Side-chain replacements in a minibinder against a Trypanosoma channel

The target is the voltage-dependent anion-selective channel of Trypanosoma, a β-barrel that passes metabolites across the outer mitochondrial membrane. The site is a largely hydrophobic surface formed by strands from both ends of its sequence and by adjoining loops.

Target sequence: MFAPAKSLVLYKDYHKDAKDLLTKNYSSAQKWKLESKFKGPKDKLILNPTVTSDGAFSTDLEYTISQCGAALKGTYATSTSNVTGTVTYHYKGHKIEGVVNKNGNYEVSHEGNFQGLLSLHEKLTKKTLEVGAGTAIGPYCSVGCGALYNLGAKGNCDWTASCRYARCGYTAAVRTNKLNTYTTSITARVPKCPHRVVVGAEVVCGRGQPWTGVVGVEADCVLVKGNVLKARVNKKLEWAAVYIAKLIDNWTVAVTVDKSLKPGVLITHS

The binder has 69 residues and lays two helices against this surface.

Starting sequence: GDDRHEILKAIKEFFKEELEQLDELEEALEELAENSNFPDDIAKMILEAVKAMIRVWRQFAKPFMKFLQ

Predicted complex (target, then binder):
């Protein structure tokens, strides 16, 4: 690790490019979900209500105190009848967050970069401590490790290690969990294509287990400018395709069709 | 200071403004969904989702504003 980057990739995000390509915007058959974001004056208030076809409603309301880099957030979800409170604080590339719910369960977390040399994230609950750390090796590679500690009498530790490569439209990452399971992911923007096409894959294999994998693609729609097409298929030939279209203003609809041929719908407003 | 009062005032003004515009928003989205090139079953799901969100707004926001008074 030599050059300080403006920010290092957090260890938990090494596989995020592929994960998002393969999972984002897909909906379950015959279900709909509407996610929205409403902003108050000067963007100090943000309300994020969500409704689903099964009748569930959830929302959060966030108030930002921009002078000190802090935010307060309350959440409510009808499906669990859960209420949480969150305090978030940002300072010089670090984020510290505390969450507590009505049952007294809590979560305290931190993530950030130390002078472009080390990225860290930690999350503490009553029962666990999760940590992850990473650093850059040269301009294109990152390496890191993580652990999940059980704070009970057993003291169990699930550890991971990973490396990531990213350069000019390509990402690749490999993660191991205790040398028993390996996850490999890749994404690539197809070069020299006049239209944006991104392909990606994620493969998981383990000792004594059959491998699993998914491949997918995301492409700008040629017929309607600004719209997006996605598709994926796994080893069992279970496929899904998504058409993402802008409706009006800041409203977007993602329509998913899978093997069942029955559509699912995600509506997003921002 | 009056930070609590300022926060409550901002929340009330936000909800009041959004409630006043809900009927117009609902009609615009209904018209857009009906005039889209989506098949009827997808358009129906869009309309159901919009109506559900607006119903939740009316049902939740009005009592919440009373609570803040």
């Amino acid at each position: 690790m030599f050059a300080p980057a403006k920010s290092l990739v957090l260890y938990k995000d090494y596989h995020k490019d592929a994960k998002d390509l393969l999972t984002k915007n897909y909906s379950s058959a015959q279900k709909w979900k509407l996610e929205s974001k409403f902003k108050g004056p000067k963007d100090k208030l943000i309300l994020n209500p969500t409704v689903t076809s099964d009748g569930a409603f959830s929302t959060d309301l966030e108030y930002t105190i921009s002078q000190c880099g802090a935010a307060l957030k309350g959440t409510y979800a009808t499906s669990t009848s859960n209420v949480t409170g969150t305090v978030t604080y940002h300072y010089k590339g670090h984020k510290i967050e505390g969450v507590v719910n009505k049952n007294g369960n809590y979560e305290v977390s931190h993530e950030g970069n130390f002078q472009g040399l080390l990225s860290l994230h930690e999350k503490l609950t009553k029962k666990t401590l999760e940590v992850g750390a990473g650093t850059a090796i040269g301009p294109y590679c990152s390496v890191g490790c993580g652990a999940l500690y059980n704070l009970g009498a057993k003291g169990n530790c699930d550890w991971t290690a990973s490396c990531r490569y990213a350069r000019c439209g390509y990402t690749a990452a490999v993660r191991t969990n205790k040398l028993n399971t390996y996850t490999t992911s890749i994404t690539a923007r197809v070069p020299k294509c006049p239209h944006r096409v991104v392909v990606g894959a994620e493969v998981v294999c383990g000792r004594g287990q059959p491998w699993t994998g998914v491949v997918g693609v995301e492409a700008d729609c040629v017929l309607v400018k600004g719209n997006v097409l996605k598709a994926r298929v796994n080893k069992k030939l279970e496929w899904a395709a998504v058409y993402i279209a802008k409706l009006i203003d800041n409203w977007t609809v993602a329509v998913t069709v899978d093997k069942s041929l029955k559509p699912g719908v995600l509506i997003t407003h921002s | 200071g009056d930070d609590r009062h300022e926060i409550l005032k901002a929340i009330k003004e936000f909800f009041k403004e959004e409630l006043e515009q809900l009927d117009e928003l609902e009609e615009a989205l209904e018209e857009l969904a009906e005039n889209s090139n989506f098949p009827d079953d997808i358009a129906k799901m869009i309309l159901e989702a919009v109506k559900a969100m607006i119903r939740v707004w009316r049902q939740f926001a009005k009592p919440f504003m009373k609570f803040l008074q």

Initially, binder helix 1 runs past target Phe38, Leu47 and Trp251, while helix 2 covers target Trp32, Leu34, Val51 and Val265. All structures described here are modeled complexes, and the binding outcomes are predicted from them rather than measured. Each mutant is made from the running best and compared with it.

1. The double replacement p.Ile7Val/p.Ile42Ala is predicted to impair binding severely. In the starting design, Ile7 of helix 1 rests on target Tyr63, and Ile42 of helix 2 on target Val255 and Pro263. Shortening both probably sacrifices hydrophobic contact, but the mutant cannot be placed reliably on the target, and neither replacement can be blamed alone.

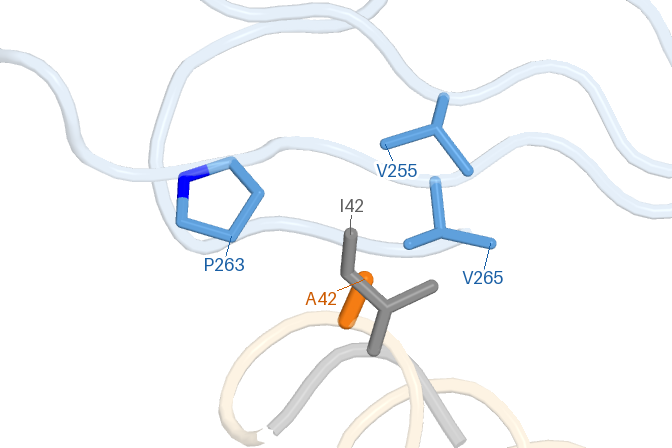
Position 42 in p.Ile42Ala, with the old side chain in gray, the new one in orange and target Val255, Pro263 and Val265 in blue. Here and below, any dashes link polar atoms that lie close in one sampled model; the text follows the consensus of the predictions, so the two can differ.

2. The mutant p.Ala10Glu/p.Val56Glu is predicted to improve binding and becomes the running best. Position 10 of helix 1 only grazes target Leu45, before and after. On helix 2, Glu56 keeps valine's contact with target Phe57 but gives up target Val51. Contacts also shift elsewhere: binder Phe15 gains target Leu61, for example, while binder Leu29 loses target Trp251. The local contacts do not explain the gain.

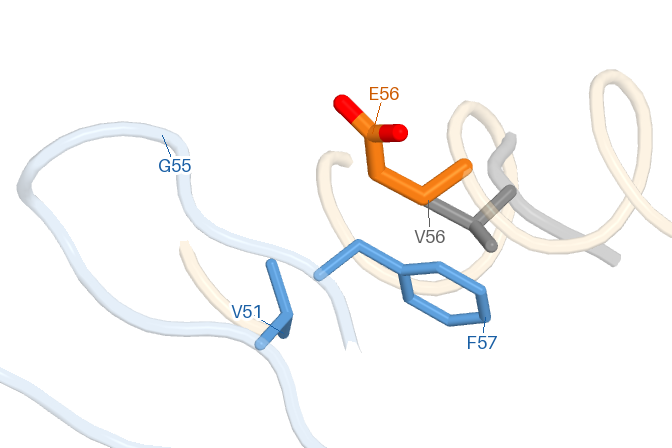
The replacement p.Val56Glu beside target Val51, Gly55 and Phe57.

3. Together, p.Met45Leu/p.Ala49Leu are predicted to be very harmful. Both positions lie on helix 2, where Met45 spans target Gln30 to Trp32, Pro263 and Val265, and Ala49 sits against target Trp32 and Leu34. No dependable complex emerges. Leucine may lack methionine's reach and crowd the space that alanine occupies.

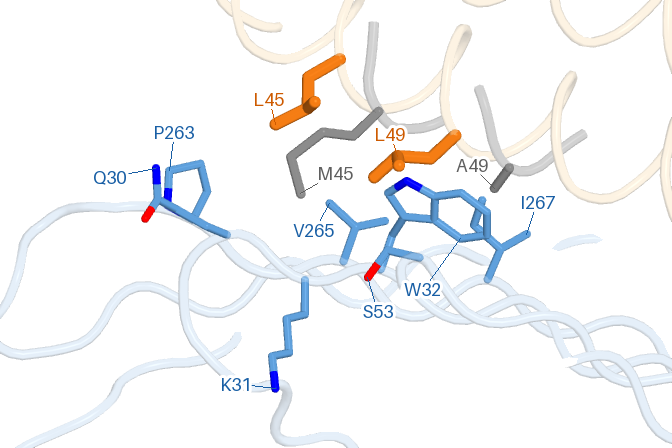
The mutant p.Met45Leu/p.Ala49Leu laid onto the earlier design's pose, near target Gln30, Trp32, Pro263 and Val265.

4. The pair p.Glu18Leu/p.Ala52Trp is predicted to impair binding greatly. In the running best, Glu18 of helix 1 lies against target Phe38, and Ala52 of helix 2 against target Trp32. A second bulky indole may not fit beside that tryptophan, although the mutant's placement is too uncertain to show this or to separate the two effects.

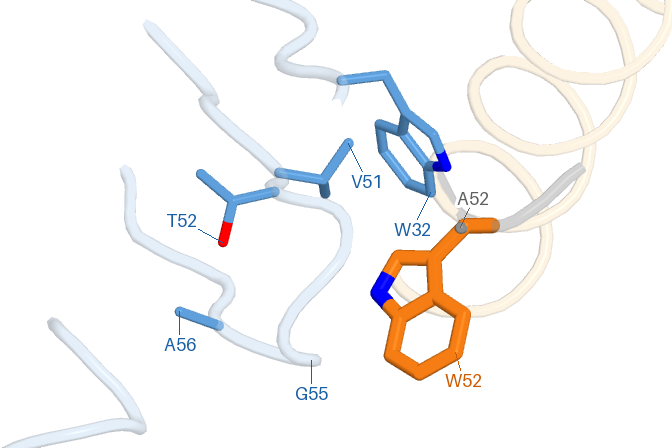
The replacement p.Ala52Trp with target Trp32, Val51 and Thr52.

5. The mutant p.Phe38Gln/p.Met45Lys is predicted to be highly harmful. The binder's own Phe38, in the loop between its helices, touches target Leu247 and Val253, whereas glutamine there makes no lasting contact. Binder Lys45 retains only target Pro263 of methionine's partners, and the binder sits differently. Polar groups seem poorly suited to these mostly nonpolar patches.

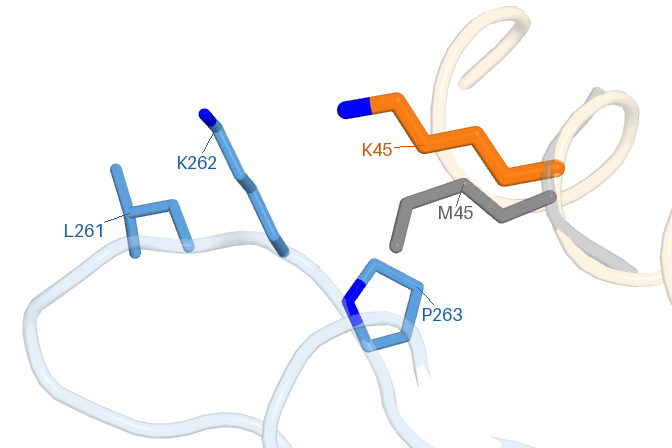
The replacement p.Met45Lys near target Leu261, Lys262 and Pro263, with the old binder laid onto the new pose.

6. Introducing p.Phe14His/p.Met53Trp is predicted to impair binding. On helix 1, His14 keeps phenylalanine's partners, target Phe38 to Gly40, Leu45 and Leu47. On helix 2, Trp53 loses target Thr50 but reaches target Phe38 and Trp251 and hydrogen-bonds to target Ser36. Wider contact need not mean better fit: histidine's polarity or tryptophan's bulk may outweigh these additions.

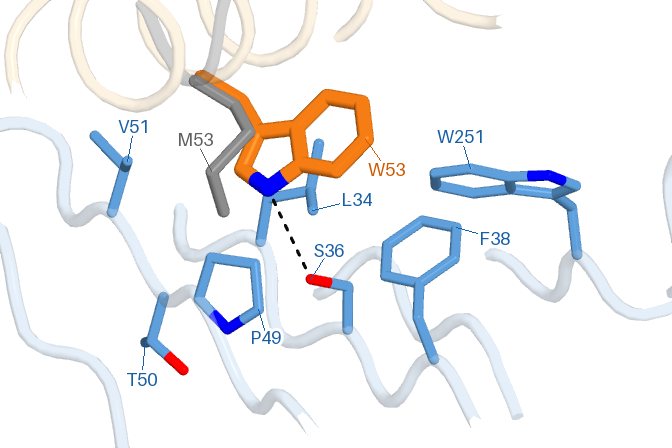
The replacement p.Met53Trp among target Leu34, Ser36, Phe38, Pro49 and Trp251.

7. The combination p.Glu18Asn/p.Met45Leu is predicted to be harmful. Binder Asn18 still meets target Phe38. Binder Leu45 holds target Trp32, Pro263 and Val265 but no longer reaches target Gln30 and Lys31. This suggests that methionine's long, flexible chain is useful here, though asparagine may share responsibility.

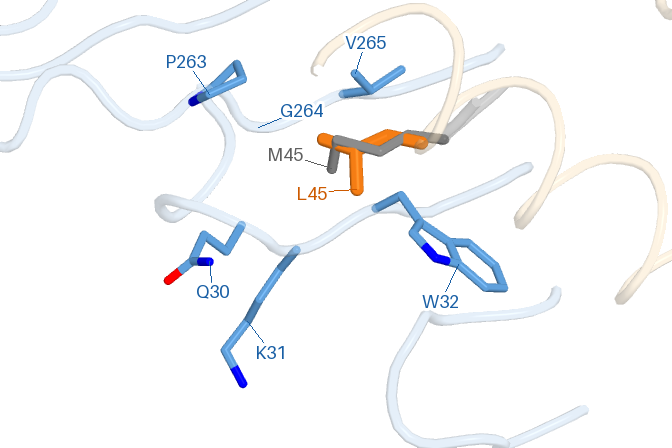
The replacement p.Met45Leu with target Gln30, Lys31, Trp32, Pro263 and Val265.

8. On its own, p.Phe15Leu is predicted to be harmless, leaving binding about the same. Phe15 of helix 1 contacts target Leu47 and Leu61, while the smaller leucine merely brushes target Leu47. The ring's contacts therefore appear to contribute little. With no clear gain, the running best keeps phenylalanine.

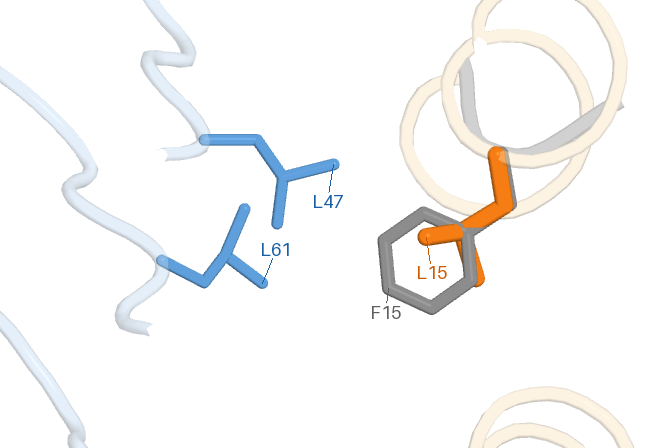
The replacement p.Phe15Leu beside target Leu47 and Leu61.

9. The mutant p.Ala49Trp/p.Met53Ser is predicted to impair binding drastically. It puts a large ring where binder Ala49 fits against target Trp32 and Leu34, and a short polar group where binder Met53 covers target Leu34 and Pro49 to Val51. The model finds no convincing arrangement. Crowding at one position and an unfilled space at the other are both plausible causes.

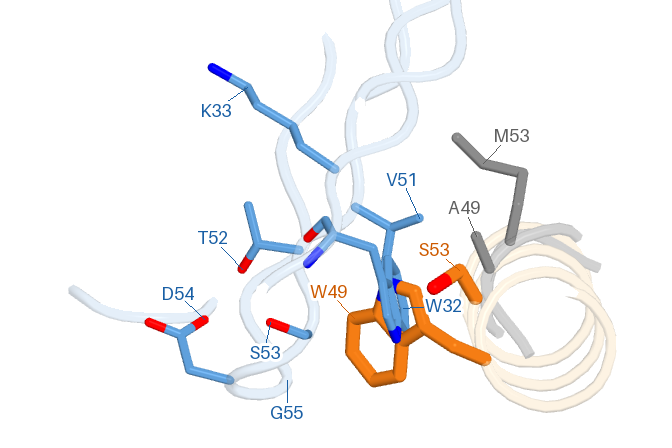
The mutant p.Ala49Trp/p.Met53Ser laid onto the earlier design's pose, near target Trp32, Lys33 and Val51.

10. The single replacement p.Ile46Leu is predicted to be helpful and is carried forward. This helix 2 position keeps target Val253 and Ile267 and exchanges target Leu247 for Val265. Binder Gln21 also gains contact with target Phe38 and a hydrogen bond to target His269. Some other helix 1 contacts lapse, and binder Glu24 approaches the like-charged target Asp249. Since leucine and isoleucine are isomers, the benefit probably comes from shape, or from leucine's greater preference for helices.

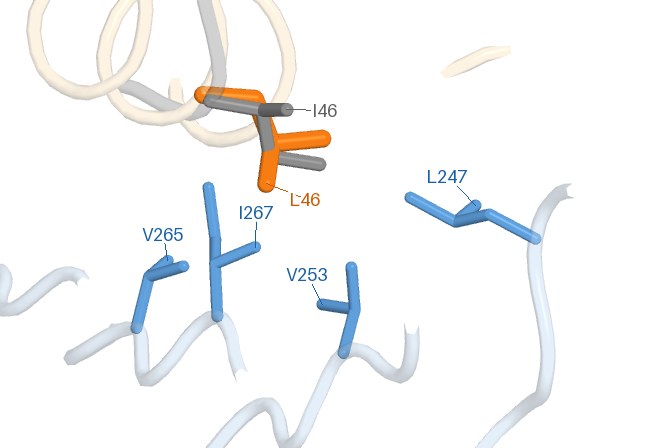
The replacement p.Ile46Leu among target Leu247, Val253, Val265 and Ile267.

11. The replacement p.Leu25Ile is predicted to impair binding. Leu25 of helix 1 leans on target Trp251, and isoleucine keeps that contact while adding target Leu247 and Ile248. Binder Glu24 moves away from target Asp249, but binder Leu46 loses target Val265. These mixed changes offer no clear explanation; branching next to the backbone may disturb how the helices sit.

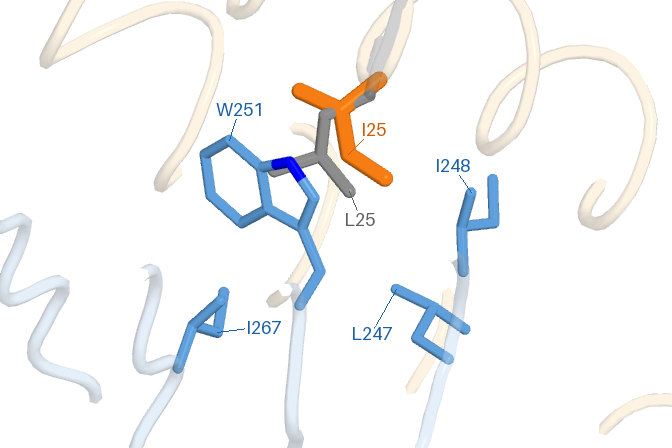
The replacement p.Leu25Ile with target Leu247, Ile248 and Trp251.

12. Combined, p.Met53Phe/p.Glu56Ile are predicted to be very harmful. Binder Phe53 trades target Thr50 and Val51 for Ser36 and Phe38, while binder Ile56 touches target Val51 as well as Phe57. Binder Gln21 loses its hydrogen bond to target His269, and a new salt bridge between binder Glu10 and target Lys44 evidently does not compensate. The rigid ring, the loss of glutamate or both may be responsible.

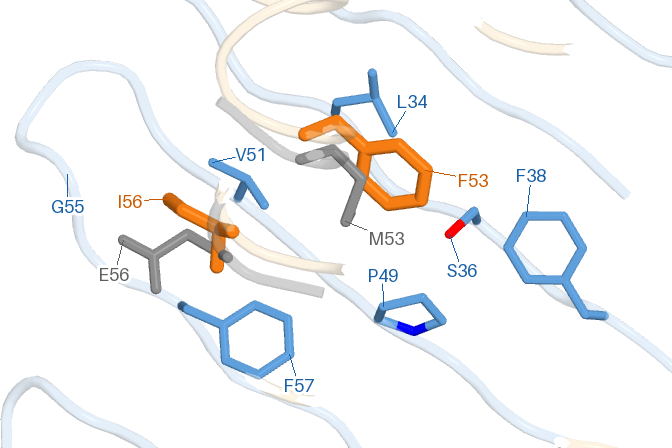
The mutant p.Met53Phe/p.Glu56Ile with target Leu34, Ser36, Phe38, Val51 and Phe57.

13. The pair p.Glu10Asp/p.Glu18Leu is predicted to impair binding sharply. Binder Asp10 meets target Pro41 instead of skimming target Leu45, and binder Leu18 keeps target Phe38 but loses Leu47, which glutamate reaches in the running best. Both mutants containing Leu18 fare very badly, which casts suspicion on it, but these modest contact changes hardly account for so large an effect.

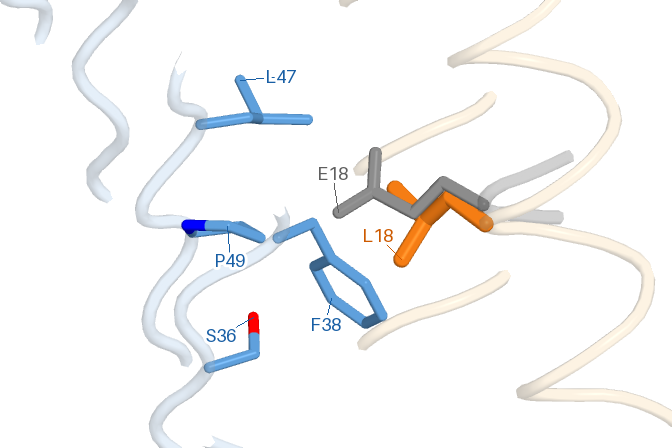
The replacement p.Glu18Leu near target Ser36, Phe38, Leu47 and Pro49.

14. The mutant p.Glu18Ile/p.Asp41Glu is predicted to improve binding, and both replacements enter the running best. Binder Ile18 presents a nonpolar surface to target Phe38 and Leu47, preserving the contact that leucine loses. On helix 2, the longer Glu41 settles against target Pro263, which aspartate scarcely reaches. Either change could supply the benefit.

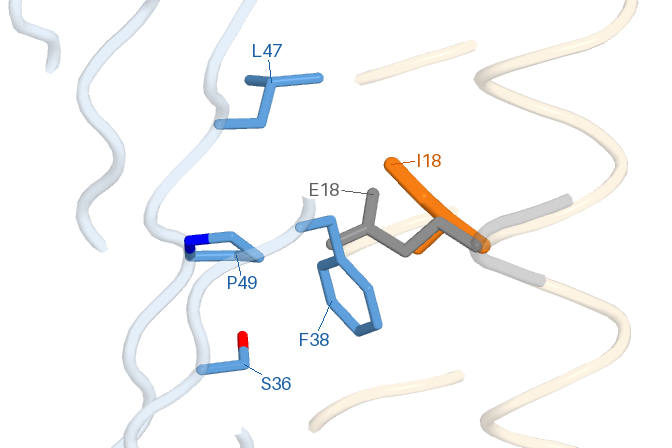
The replacement p.Glu18Ile near target Ser36, Phe38, Leu47 and Pro49.

15. Introducing p.Glu13Asp/p.Met53Phe is predicted to be severely harmful. Position 13 of helix 1 has no persistent target partner in either form. Binder Phe53 gains target Phe38 but loses Thr50 and Phe57, and binder Ala49 parts from target Leu34. Phenylalanine is the likelier cause, perhaps because it cannot follow the surface as methionine does, although aspartate could also weaken its helix.

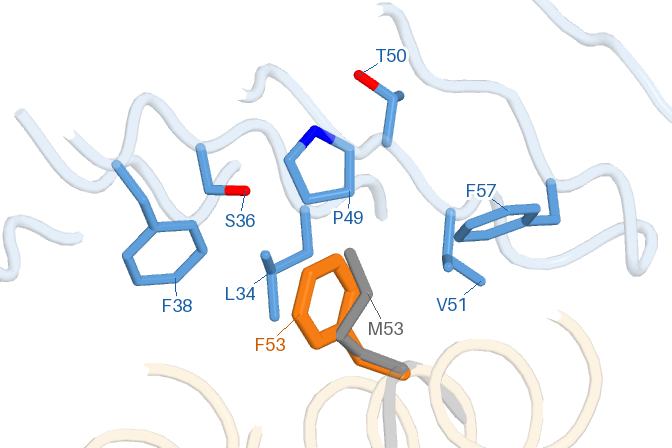
The replacement p.Met53Phe among target Leu34, Phe38, Pro49, Thr50, Val51 and Phe57.

The best design overall is mutant 14, which carries p.Ala10Glu/p.Glu18Ile/p.Asp41Glu/p.Ile46Leu/p.Val56Glu and is predicted to bind far better than the starting design.

Final sequence: GDDRHEILKEIKEFFKEILEQLDELEEALEELAENSNFPDEIAKMLLEAVKAMIREWRQFAKPFMKFLQ

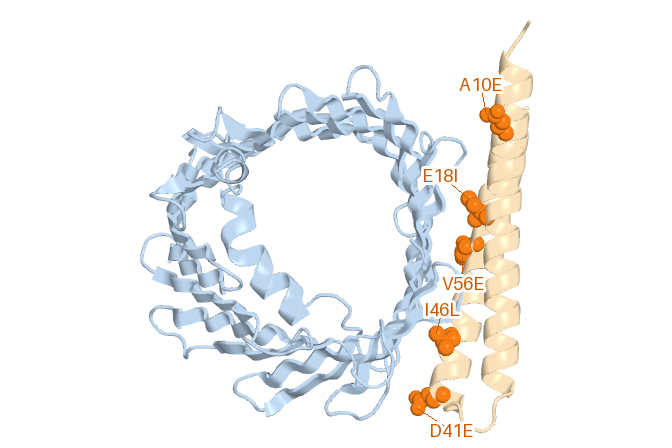
The whole final complex, with the target in pale blue, the binder in pale orange and the side chains that differ from the start as orange spheres.

For this target, the predictions favor a hydrophobic binder face with closely matched side-chain shapes. On helix 2, they favor flexible Met45 between target Trp32 and Pro263, Leu46 against target Val253, Val265 and Ile267, and Met53 over target Leu34 and Pro49 to Val51. Binder Ile42 is best left bulky, and Ala49 and Ala52 small beside target Trp32. On helix 1, they favor Phe14 and Ile18 against target Phe38 and Leu47, and Leu25 against target Trp251, while position 15 accepts phenylalanine or leucine. Glutamates at binder positions 10, 41 and 56 accompany predicted gains.

The predictions disfavor aromatic rings or serine at binder position 53, larger residues at 49 and 52, polar residues at 38 and 45, leucine at 18 and 45, and isoleucine at 25. Only positions 15, 25 and 46 are tested singly, so the other preferences are inferred from paired replacements.